# A nanobody interface on a Bacillaceae WYL domain-containing protein

The target is a WYL domain-containing protein from Bacillaceae, and the sequence used may represent one domain of it. The site considered here consists mainly of strand residues, together with a short helical stretch.

Target sequence: MEGVLERGLSNKQKVEIVYIDSEGRITQRFVRITVIREDTIFAYCYWRKQVRSFKRKNILSAYPVQARYASLT

Starting nanobody (VHH) sequence: EVQLVESGGGLVQPGRSLTLSCAASGSISDYYVMGWYRQAPGKQRELVAAIHRNGTFLADSVKGRFTISRDNAKNSIYLQMNSLRPEDTALYYCARLDFEYGGYDYWGQGTQVTVSS

The two are predicted to dock like this:
Amino acid sequence: MEGVLERGLSNKQKVEIVYIDSEGRITQRFVRITVIREDTIFAYCYWRKQVRSFKRKNILSAYPVQARYASLT
Amino acid sequence: EVQLVESGGGLVQPGRSLTLSCAASGSISDYYVMGWYRQAPGKQRELVAAIHRNGTFLADSVKGRFTISRDNAKNSIYLQMNSLRPEDTALYYCARLDFEYGGYDYWGQGTQVTVSS
């Protein structure tokens, strides 16, 4: 999923991630990535309405949101 | 409805390997998140590994020792368990997880893995 994360950062594009939280639960998150680091990404989480850190190893999958949805910002 | 059947459990010595299999009666296409969970006596069930499309997750306690894979043609997922330890002793469950609105999760009955000298 590195290409999706990198393109999401550079294109300022909304990304859907399937993420494993600190309690081991599988969750769906919609984010706008702000920083990509070696072990962590920082992204604005639309549900939480704030920037959150996400461990890269806990990202199970990532999908770009279609362009028509991204234009609603 | 989906039925999940785990197999490959057993009693093994520490340091040995086992391969768990989970065969499904319904689709486990790359659309669904498939997972392996385990529960030891007196403990809560914990996520061991998950797979969704080409993405995989392994719990820190098993990283480097376990691998998850999926064979869509055989409608099955696998858990390769290497360098087994006594703390890996548990009942291992296969799950098909649906994170969409209104989705259902399906669970197998489990297969016992016992690691003892």

Structures and effects on binding alike are computational predictions, plausible but never measured. Residues are numbered sequentially along each chain, not by an antibody scheme. Edited residues always belong to the binder. Each design is built from and compared with the current lead, initially the starting nanobody, which has no reliably predicted binding pose.

## CDR2 and the flanking loops

Design 1 changes Val33 to Tyr in CDR1 and Arg53 to Pro in CDR2; neither original residue has assignable contacts. Predicted affinity is lower. The binder still cannot be placed reliably, so no contact explains the decline.

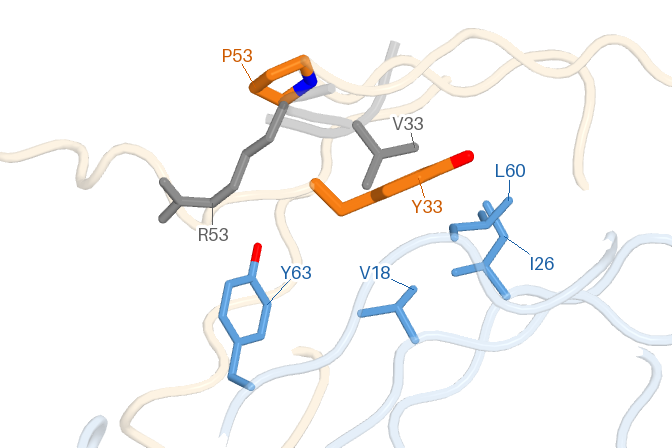
Val33 to Tyr and Arg53 to Pro, with old side chains gray, new ones orange, and target Val18, Ile26, Leu60 and Tyr63 blue. Each close-up shows one of several predicted models, with close polar atoms joined by dashes; the text goes by what most predictions agree on, which may be fewer bonds.

Design 2 changes Phe57 to Trp in CDR2, again at a position with no defined partners. Predicted affinity is much higher, and this becomes the current lead. A pose emerges in which Trp57 rests against target Ile20 and hydrogen-bonds to target Asn58. The indole probably suits this mixed surface because it offers both a broad nonpolar face and a hydrogen-bond donor, which phenylalanine lacks.

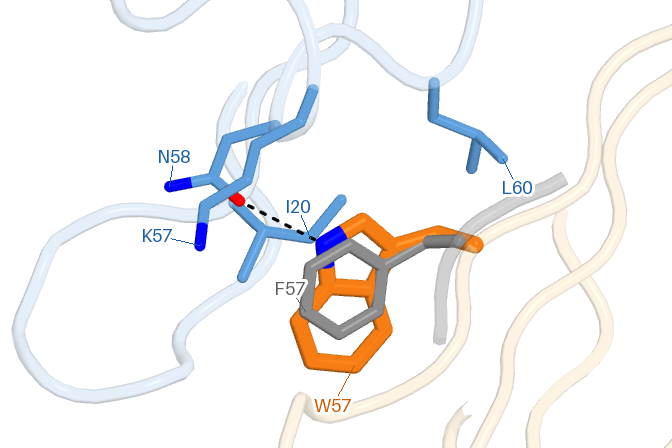
Phe57 to Trp, with target Ile20, Lys57, Asn58 and Leu60.

Design 3 combines Trp57 to Tyr with Leu97 to Tyr in CDR3. The tryptophan engages target Ile20 and Asn58, while the leucine only grazes target Ile26. Predicted affinity is essentially unchanged, and the edits are not kept. Tyr57 touches both partners without the hydrogen bond, and Tyr97 lies against target Ile26. Binder Val33, Phe99 and Tyr104 gain packing, whereas binder Leu47 loses its contact with target Ile26. Gains and losses may cancel.

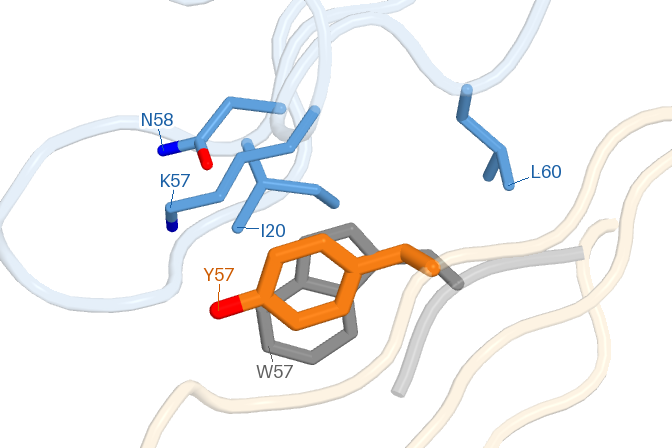
Trp57 to Tyr, with target Ile20, Lys57, Asn58 and Leu60.

Design 4 changes Val33 to Arg, Ile51 to Thr, His52 to Ile and Trp57 to Ile. Besides the tryptophan's contacts, Val33 meets target Ile26, Ile51 brushes target Leu60, and His52 sits against that leucine while hydrogen-bonding to target Ser61. Predicted affinity is much lower, and no dependable pose remains. Removing hydrogen-bonding rings and placing a charge near a nonpolar patch could both contribute.

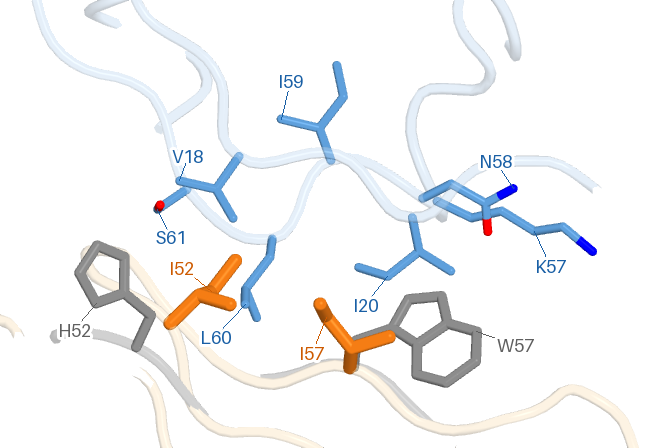
Trp57 to Ile and His52 to Ile, overlaid on the earlier pose, with target Ile20, Asn58, Leu60 and Ser61.

In design 5, Trp57 to Glu alone replaces the ring beside target Ile20 and Asn58. The result is lower predicted affinity. The binder adopts a different pose, with Glu57 touching target Leu60 and hydrogen-bonding to target Ser61. A carboxylate is presumably a poor substitute for the indole over target Ile20.

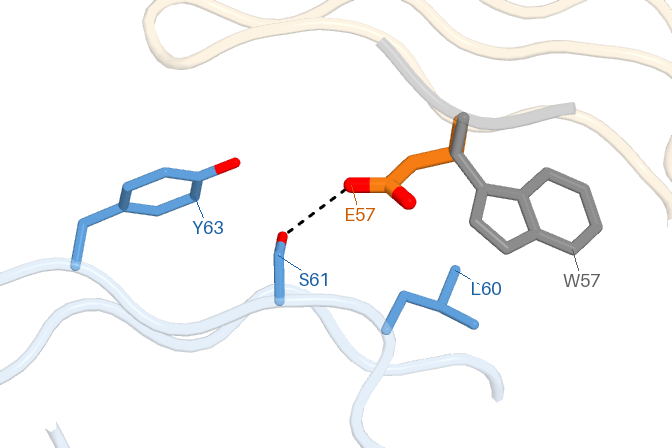
Trp57 to Glu, with the old binder overlaid on the new pose, beside target Leu60, Ser61 and Tyr63.

## CDR3 at the target strand, and CDR1

Design 6 changes Leu97 to Val and Asp105 to Tyr, both in CDR3. Leu97 only skims target Ile26, and Asp105 has no persistent partner. Predicted affinity is higher, and both edits enter the current lead. Val97 now packs against target Ile26, and Tyr105 hydrogen-bonds to that residue's backbone. Binder framework Tyr37 gains a hydrogen bond to the backbone of target Gly24, while binder Phe99 reaches target Val18 and Thr27. The loop seems to settle more closely along the strand, though neither edit can be credited separately.

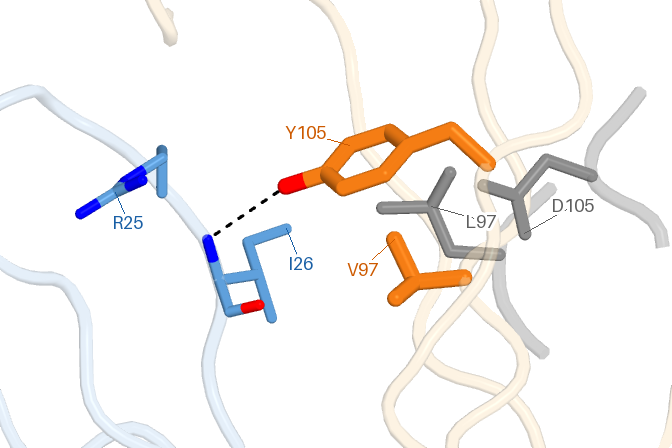
Leu97 to Val and Asp105 to Tyr, with target Arg25 and Ile26.

Design 7 changes Tyr31 to Trp in CDR1, where the tyrosine leans on target Arg68. Predicted affinity stays about level, and Tyr31 is retained. The tryptophan makes only glancing contact with the arginine, suggesting that this interaction contributes little.

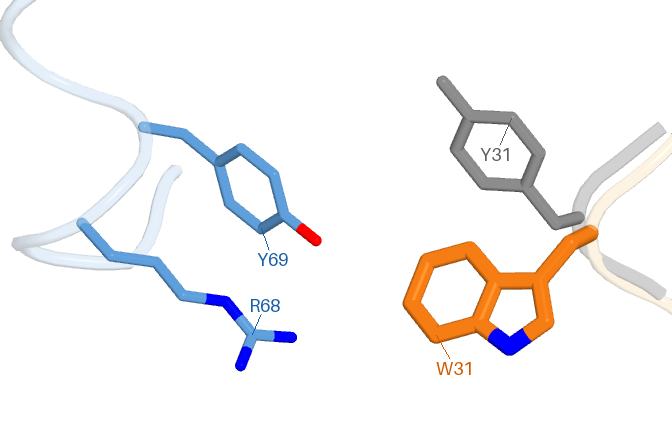
Tyr31 to Trp, with target Arg68 and Tyr69.

## CDR2 and CDR3 across the strand surface

Design 8 changes His52 to Asn, Gly55 to Asp, Trp57 to Ser and Phe99 to Asn. His52 contacts target Leu60 and Ser61, Gly55 grazes target Leu60, Trp57 engages target Ile20 and Asn58, and Phe99 covers target Val18, Ile26, Thr27 and Gln28. Predicted affinity is far lower. In a shifted pose, Asn52 and Asp55 hydrogen-bond to target Ser61 and Tyr63, respectively, but Ser57 and Asn99 scarcely reach the surface. The salt bridge between binder Asp60 and target Lys57 is also lost. Polar contacts apparently cannot make up for the missing packing.

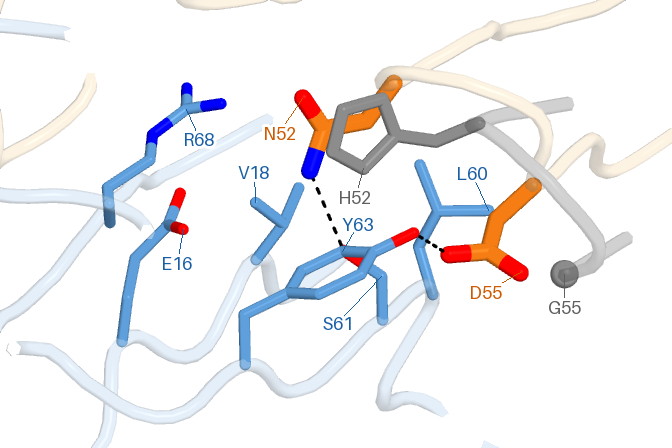
His52 to Asn and Gly55 to Asp, with target Leu60, Ser61 and Tyr63.

Design 9 changes Asn54 to Asp, Gly55 to Ala, Trp57 to Arg and Gly103 to Ser. Asn54 and Gly55 lightly touch target Tyr63 and Leu60, respectively, Trp57 meets target Ile20 and Asn58, and Gly103 has no stable contact. The combination gives lower predicted affinity. Arg57 keeps both partners and bonds to the backbone of target Lys57, Ala55 meets target Leu60, and Ser103 bonds to the backbone of target Ile26. Binder Val33 gains packing while His52 and Val97 lose some. These contacts do not clearly explain the result.

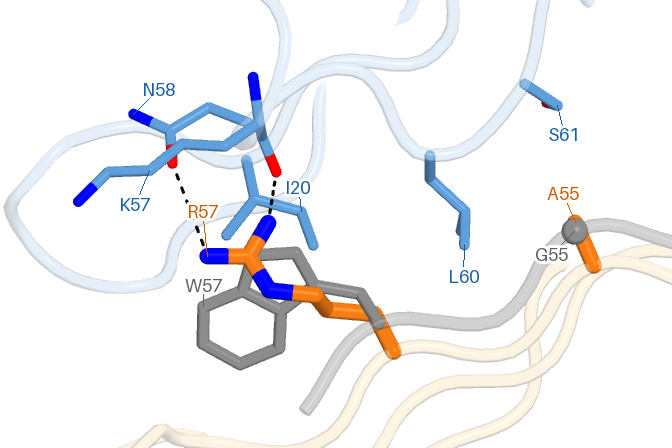
Trp57 to Arg and Gly55 to Ala, with target Ile20, Lys57, Asn58 and Leu60.

In design 10, Phe99 to Tyr adds a hydroxyl to the ring covering target Val18, Ile26, Thr27 and Gln28. Predicted affinity is lower. Tyr99 retains only target Val18 and Gln28, and binder Tyr37 loses its bond to target Gly24. The hydroxyl may be hard to accommodate on this partly nonpolar patch.

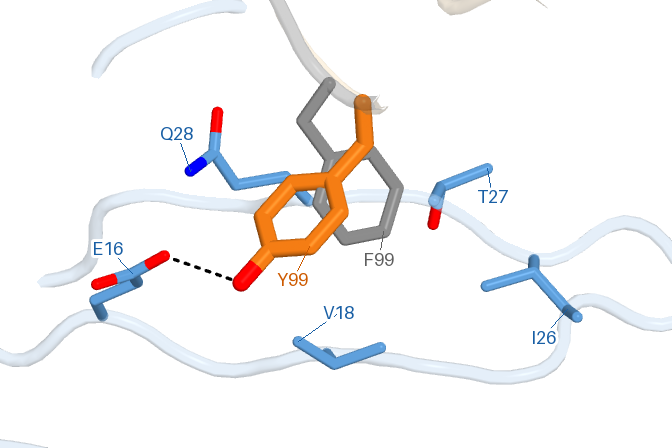
Phe99 to Tyr, with target Val18, Ile26, Thr27 and Gln28.

Design 11 isolates Gly103 to Ser, at a CDR3 position with no lasting target contact. There is no appreciable change in predicted affinity, and the current lead stands. Ser103 hydrogen-bonds to the backbone of target Ile26, perhaps gaining little more than it costs to strip water from both groups.

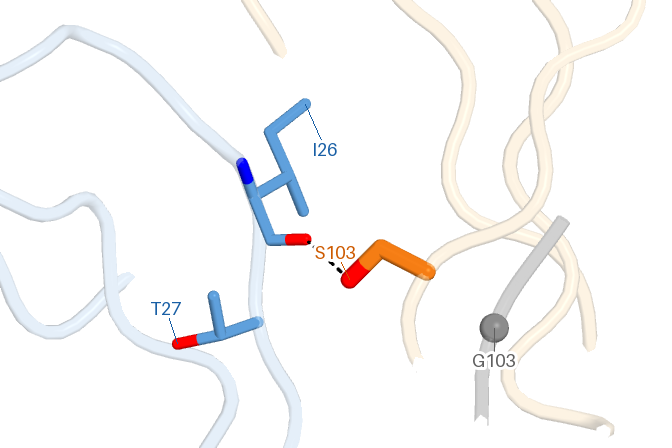
Gly103 to Ser, with target Ile26 and Thr27.

Design 12 pairs Ala50 to Asp with Phe99 to Tyr. Ala50 lies just within reach of target Ile26 and Leu60, and Phe99 covers the patch around target Val18. Predicted affinity is much lower, and the pose becomes uncertain. Since Tyr99 alone costs less, the aspartate probably adds a penalty by bringing a charge close to hydrophobic side chains.

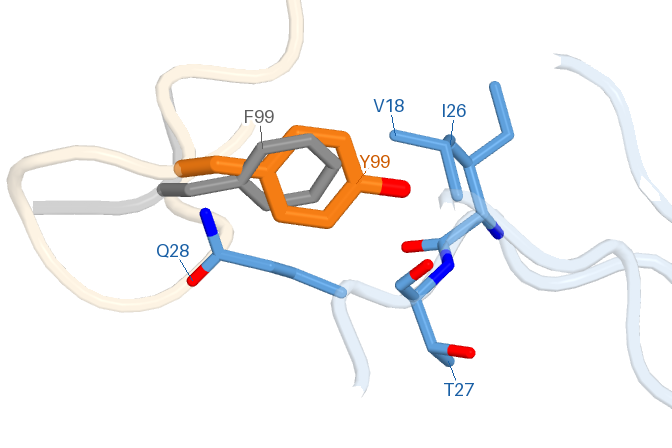
Phe99 to Tyr, overlaid on the earlier pose, with target Val18, Ile26, Thr27 and Gln28.

Design 13 changes His52 to Phe and Phe99 to Leu. The histidine contacts target Leu60 and hydrogen-bonds to target Ser61; the phenylalanine spans target Val18 and Ile26 through Gln28. This pair has far lower predicted affinity. The pose shifts, with Phe52 against target Val18, Leu60 and Ser61 but forming no hydrogen bond, and Leu99 against target Gln28 and Phe30. CDR1 gains contacts, but binder Tyr37 and Trp57 lose their hydrogen bonds. The histidine's polar contact may help to align the interface.

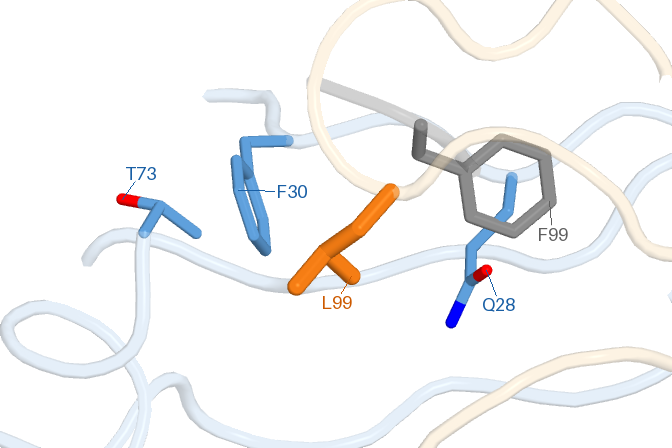
Phe99 to Leu, with the old binder overlaid on the new pose, beside target Gln28, Phe30 and Thr73.

Design 14 changes Tyr31 to Trp, beside target Arg68, and Trp57 to Lys, beside target Ile20 and Asn58. Predicted affinity is much lower. Trp31 keeps the arginine contact. The new lysine touches target Ile20 and Leu60 and bonds to the backbone of target Lys57, but the bond to target Asn58 and binder Asp60's salt bridge disappear. Trp31 alone is neutral, so the lysine is the likelier cause, possibly through repulsion from target Lys57.

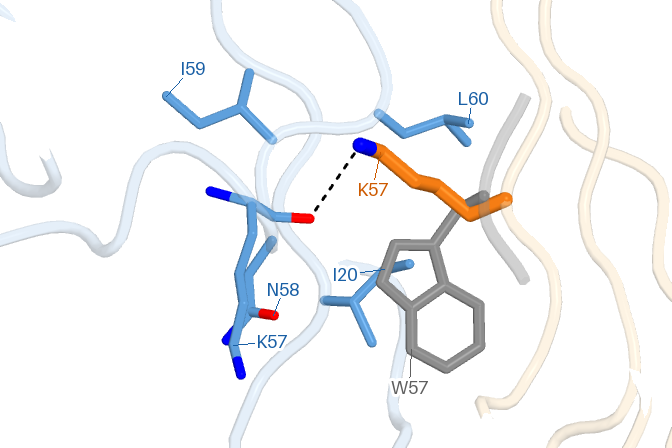
Binder Trp57 to Lys, with target Ile20, Lys57, Asn58 and Leu60.

Design 15 makes Phe99 to Leu alone, replacing the ring over target Val18, Ile26, Thr27 and Gln28. Predicted affinity is about the same, and the current lead is unchanged. Leu99 holds target Val18 and Gln28, although binder Val97 loses its packing against target Ile26. An aliphatic side chain appears sufficient here, which points to Phe52, alone or in combination, as the liability in design 13.

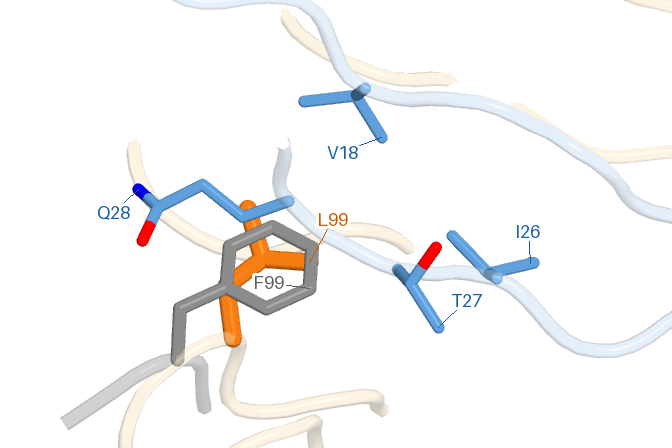
Phe99 to Leu, with target Val18, Ile26, Thr27 and Gln28.

## The loop rims and the central patch

Design 16 combines Asn54 to Asp, Leu58 to Tyr, Phe99 to Leu and Gly103 to Ser. Asn54 grazes target Tyr63, Phe99 covers the patch around target Val18, and Leu58 and Gly103 lack steady partners. Predicted affinity is higher, making this the current lead. Ser103 bonds to the backbone of target Ile26 and, through its own backbone, to target Arg25. Leu99 meets target Val18 and Gln28, and binder Val33 gains target Leu60, while Asp54 and Tyr58 add no contacts. Closer pairing with the strand may help, but Leu99 and Ser103 are each neutral alone, so the gain belongs to the set.

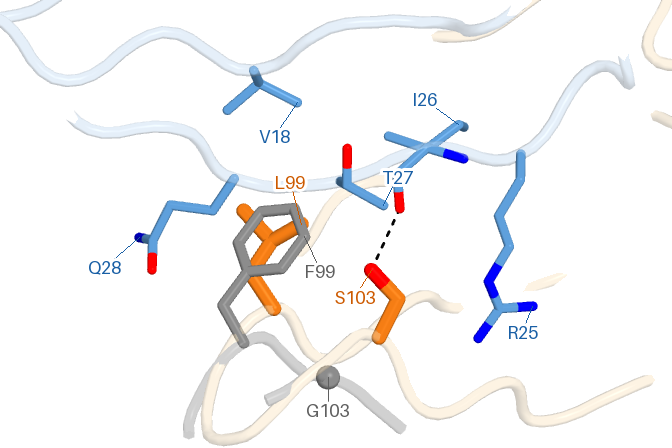
Phe99 to Leu and Gly103 to Ser, with target Val18, Arg25, Ile26 and Gln28.

Design 17 changes Arg53 to Tyr, Asp54 to Thr, Gly55 to Ala and Trp57 to Tyr. Arg53 rests on target Tyr63, which Asp54 brushes, and Gly55 skims target Leu60. Trp57 covers target Ile20 and bonds to target Asn58 and the backbone of target Lys57. Predicted affinity comes out lower. Tyr53 keeps target Tyr63 and Ala55 packs against target Leu60, but Tyr57 retains only target Ile20. Losing the tryptophan's hydrogen bonds is a plausible contributor.

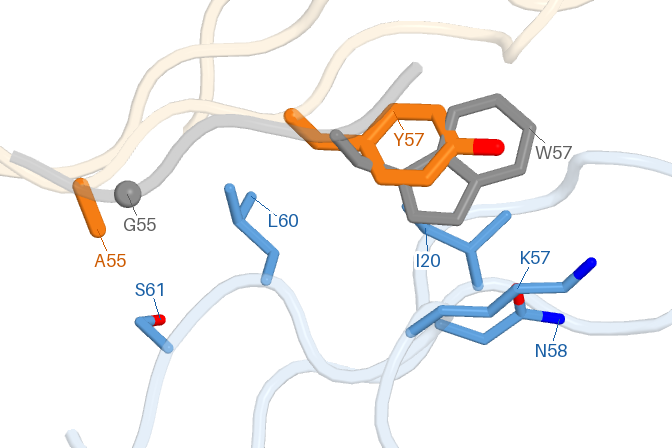
Trp57 to Tyr and Gly55 to Ala, with target Ile20, Lys57, Asn58 and Leu60.

Design 18 changes Ile51 to Arg, Gly55 to Phe, Leu99 to Asp and Ser103 to Pro. Ile51 and Gly55 lightly touch target Leu60, Leu99 contacts target Val18 and Gln28, and Ser103 bonds to target Arg25 and Ile26. Predicted affinity is far lower, with no trustworthy pose. New charges near nonpolar residues, added bulk and proline's lack of hydrogen-bond donors are all possible causes.

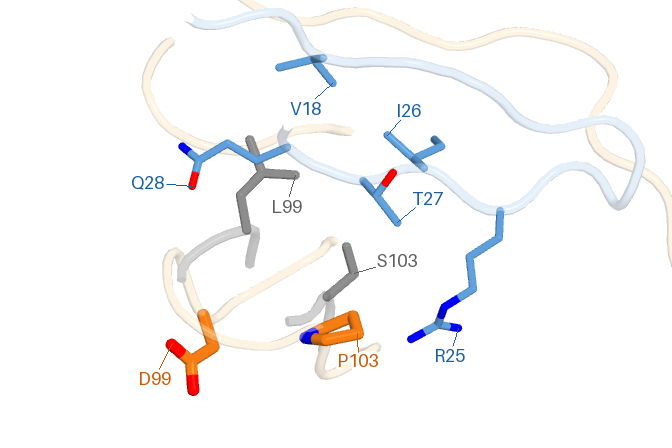
Leu99 to Asp and Ser103 to Pro, overlaid on the earlier pose, with target Val18, Arg25, Ile26 and Gln28.

Design 19 changes Tyr31 to Pro, Arg53 to Tyr, Trp57 to Tyr and Tyr105 to Phe. Tyr31 now has no regular partner, Arg53 meets target Tyr63, and Trp57 engages target Ile20, Lys57 and Asn58. Tyr105 lies against target Arg25 and bonds to the backbone of target Ile26. Predicted affinity is much lower. Pro31 makes no steady contact, and Tyr53 and Tyr57 pack without hydrogen bonds. Phe105 disengages, and binder Tyr37 loses its bond to target Gly24. Weakening the polar anchors of CDR2 and CDR3 together may explain the large drop.

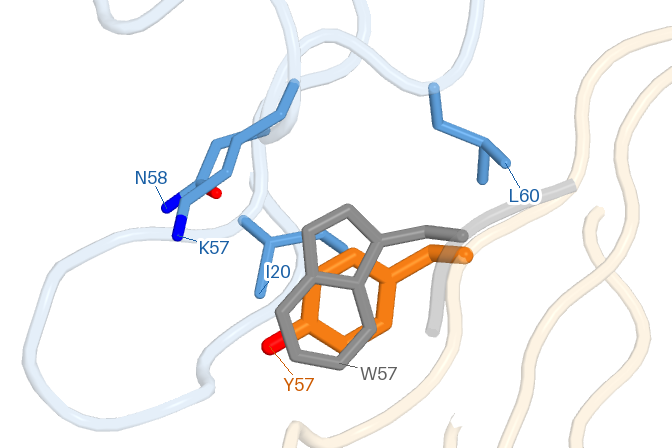
Trp57 to Tyr, with target Ile20, Lys57, Asn58 and Leu60.

## The whole interface

Design 16 is the best overall, with much higher predicted affinity than the starting nanobody and an interface modelled with moderate confidence. It carries Asn54 to Asp, Phe57 to Trp, Leu58 to Tyr, Leu97 to Val, Phe99 to Leu, Gly103 to Ser and Asp105 to Tyr.

Final sequence: EVQLVESGGGLVQPGRSLTLSCAASGSISDYYVMGWYRQAPGKQRELVAAIHRDGTWYADSVKGRFTISRDNAKNSIYLQMNSLRPEDTALYYCARVDLEYGSYYYWGQGTQVTVSS

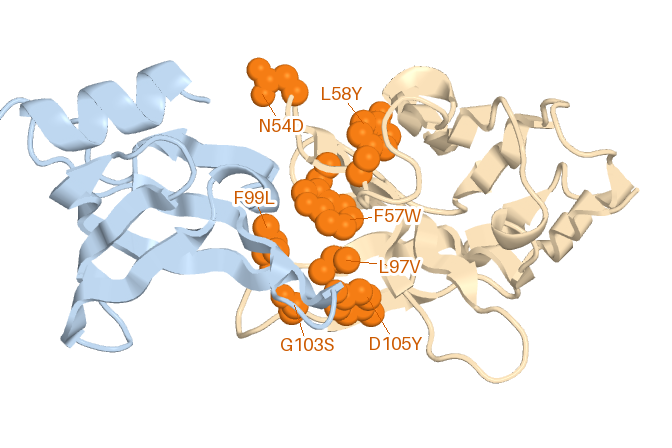
The final complex, with the target pale blue, the binder pale orange and side chains that differ from the start as orange spheres.

The predictions favor a binder that covers target Val18, Ile20, Ile26 and Leu60 with nonpolar surface and surrounds that patch with hydrogen bonds. The clearest preference is for tryptophan at binder position 57, which combines packing against target Ile20 with bonds to the helical stretch. Binder His52 plays a similar dual role at target Leu60 and Ser61. Binder Val33, Leu47 and Ala50 complete the hydrophobic cover, and binder Asp60 pairs with target Lys57.

Along the strands, the predictions favor phenylalanine or leucine at binder position 99, with binder Tyr37 and Tyr105 bonding to the target backbone. Binder Ser103 joins this network but brings no predicted gain alone. They disfavor a charged residue at binder position 57 and tyrosine at 99. On the weaker evidence of combined edits, they also disfavor aspartate at 50, replacing His52, small polar residues at 57 or 99, and removing the Tyr105 hydroxyl.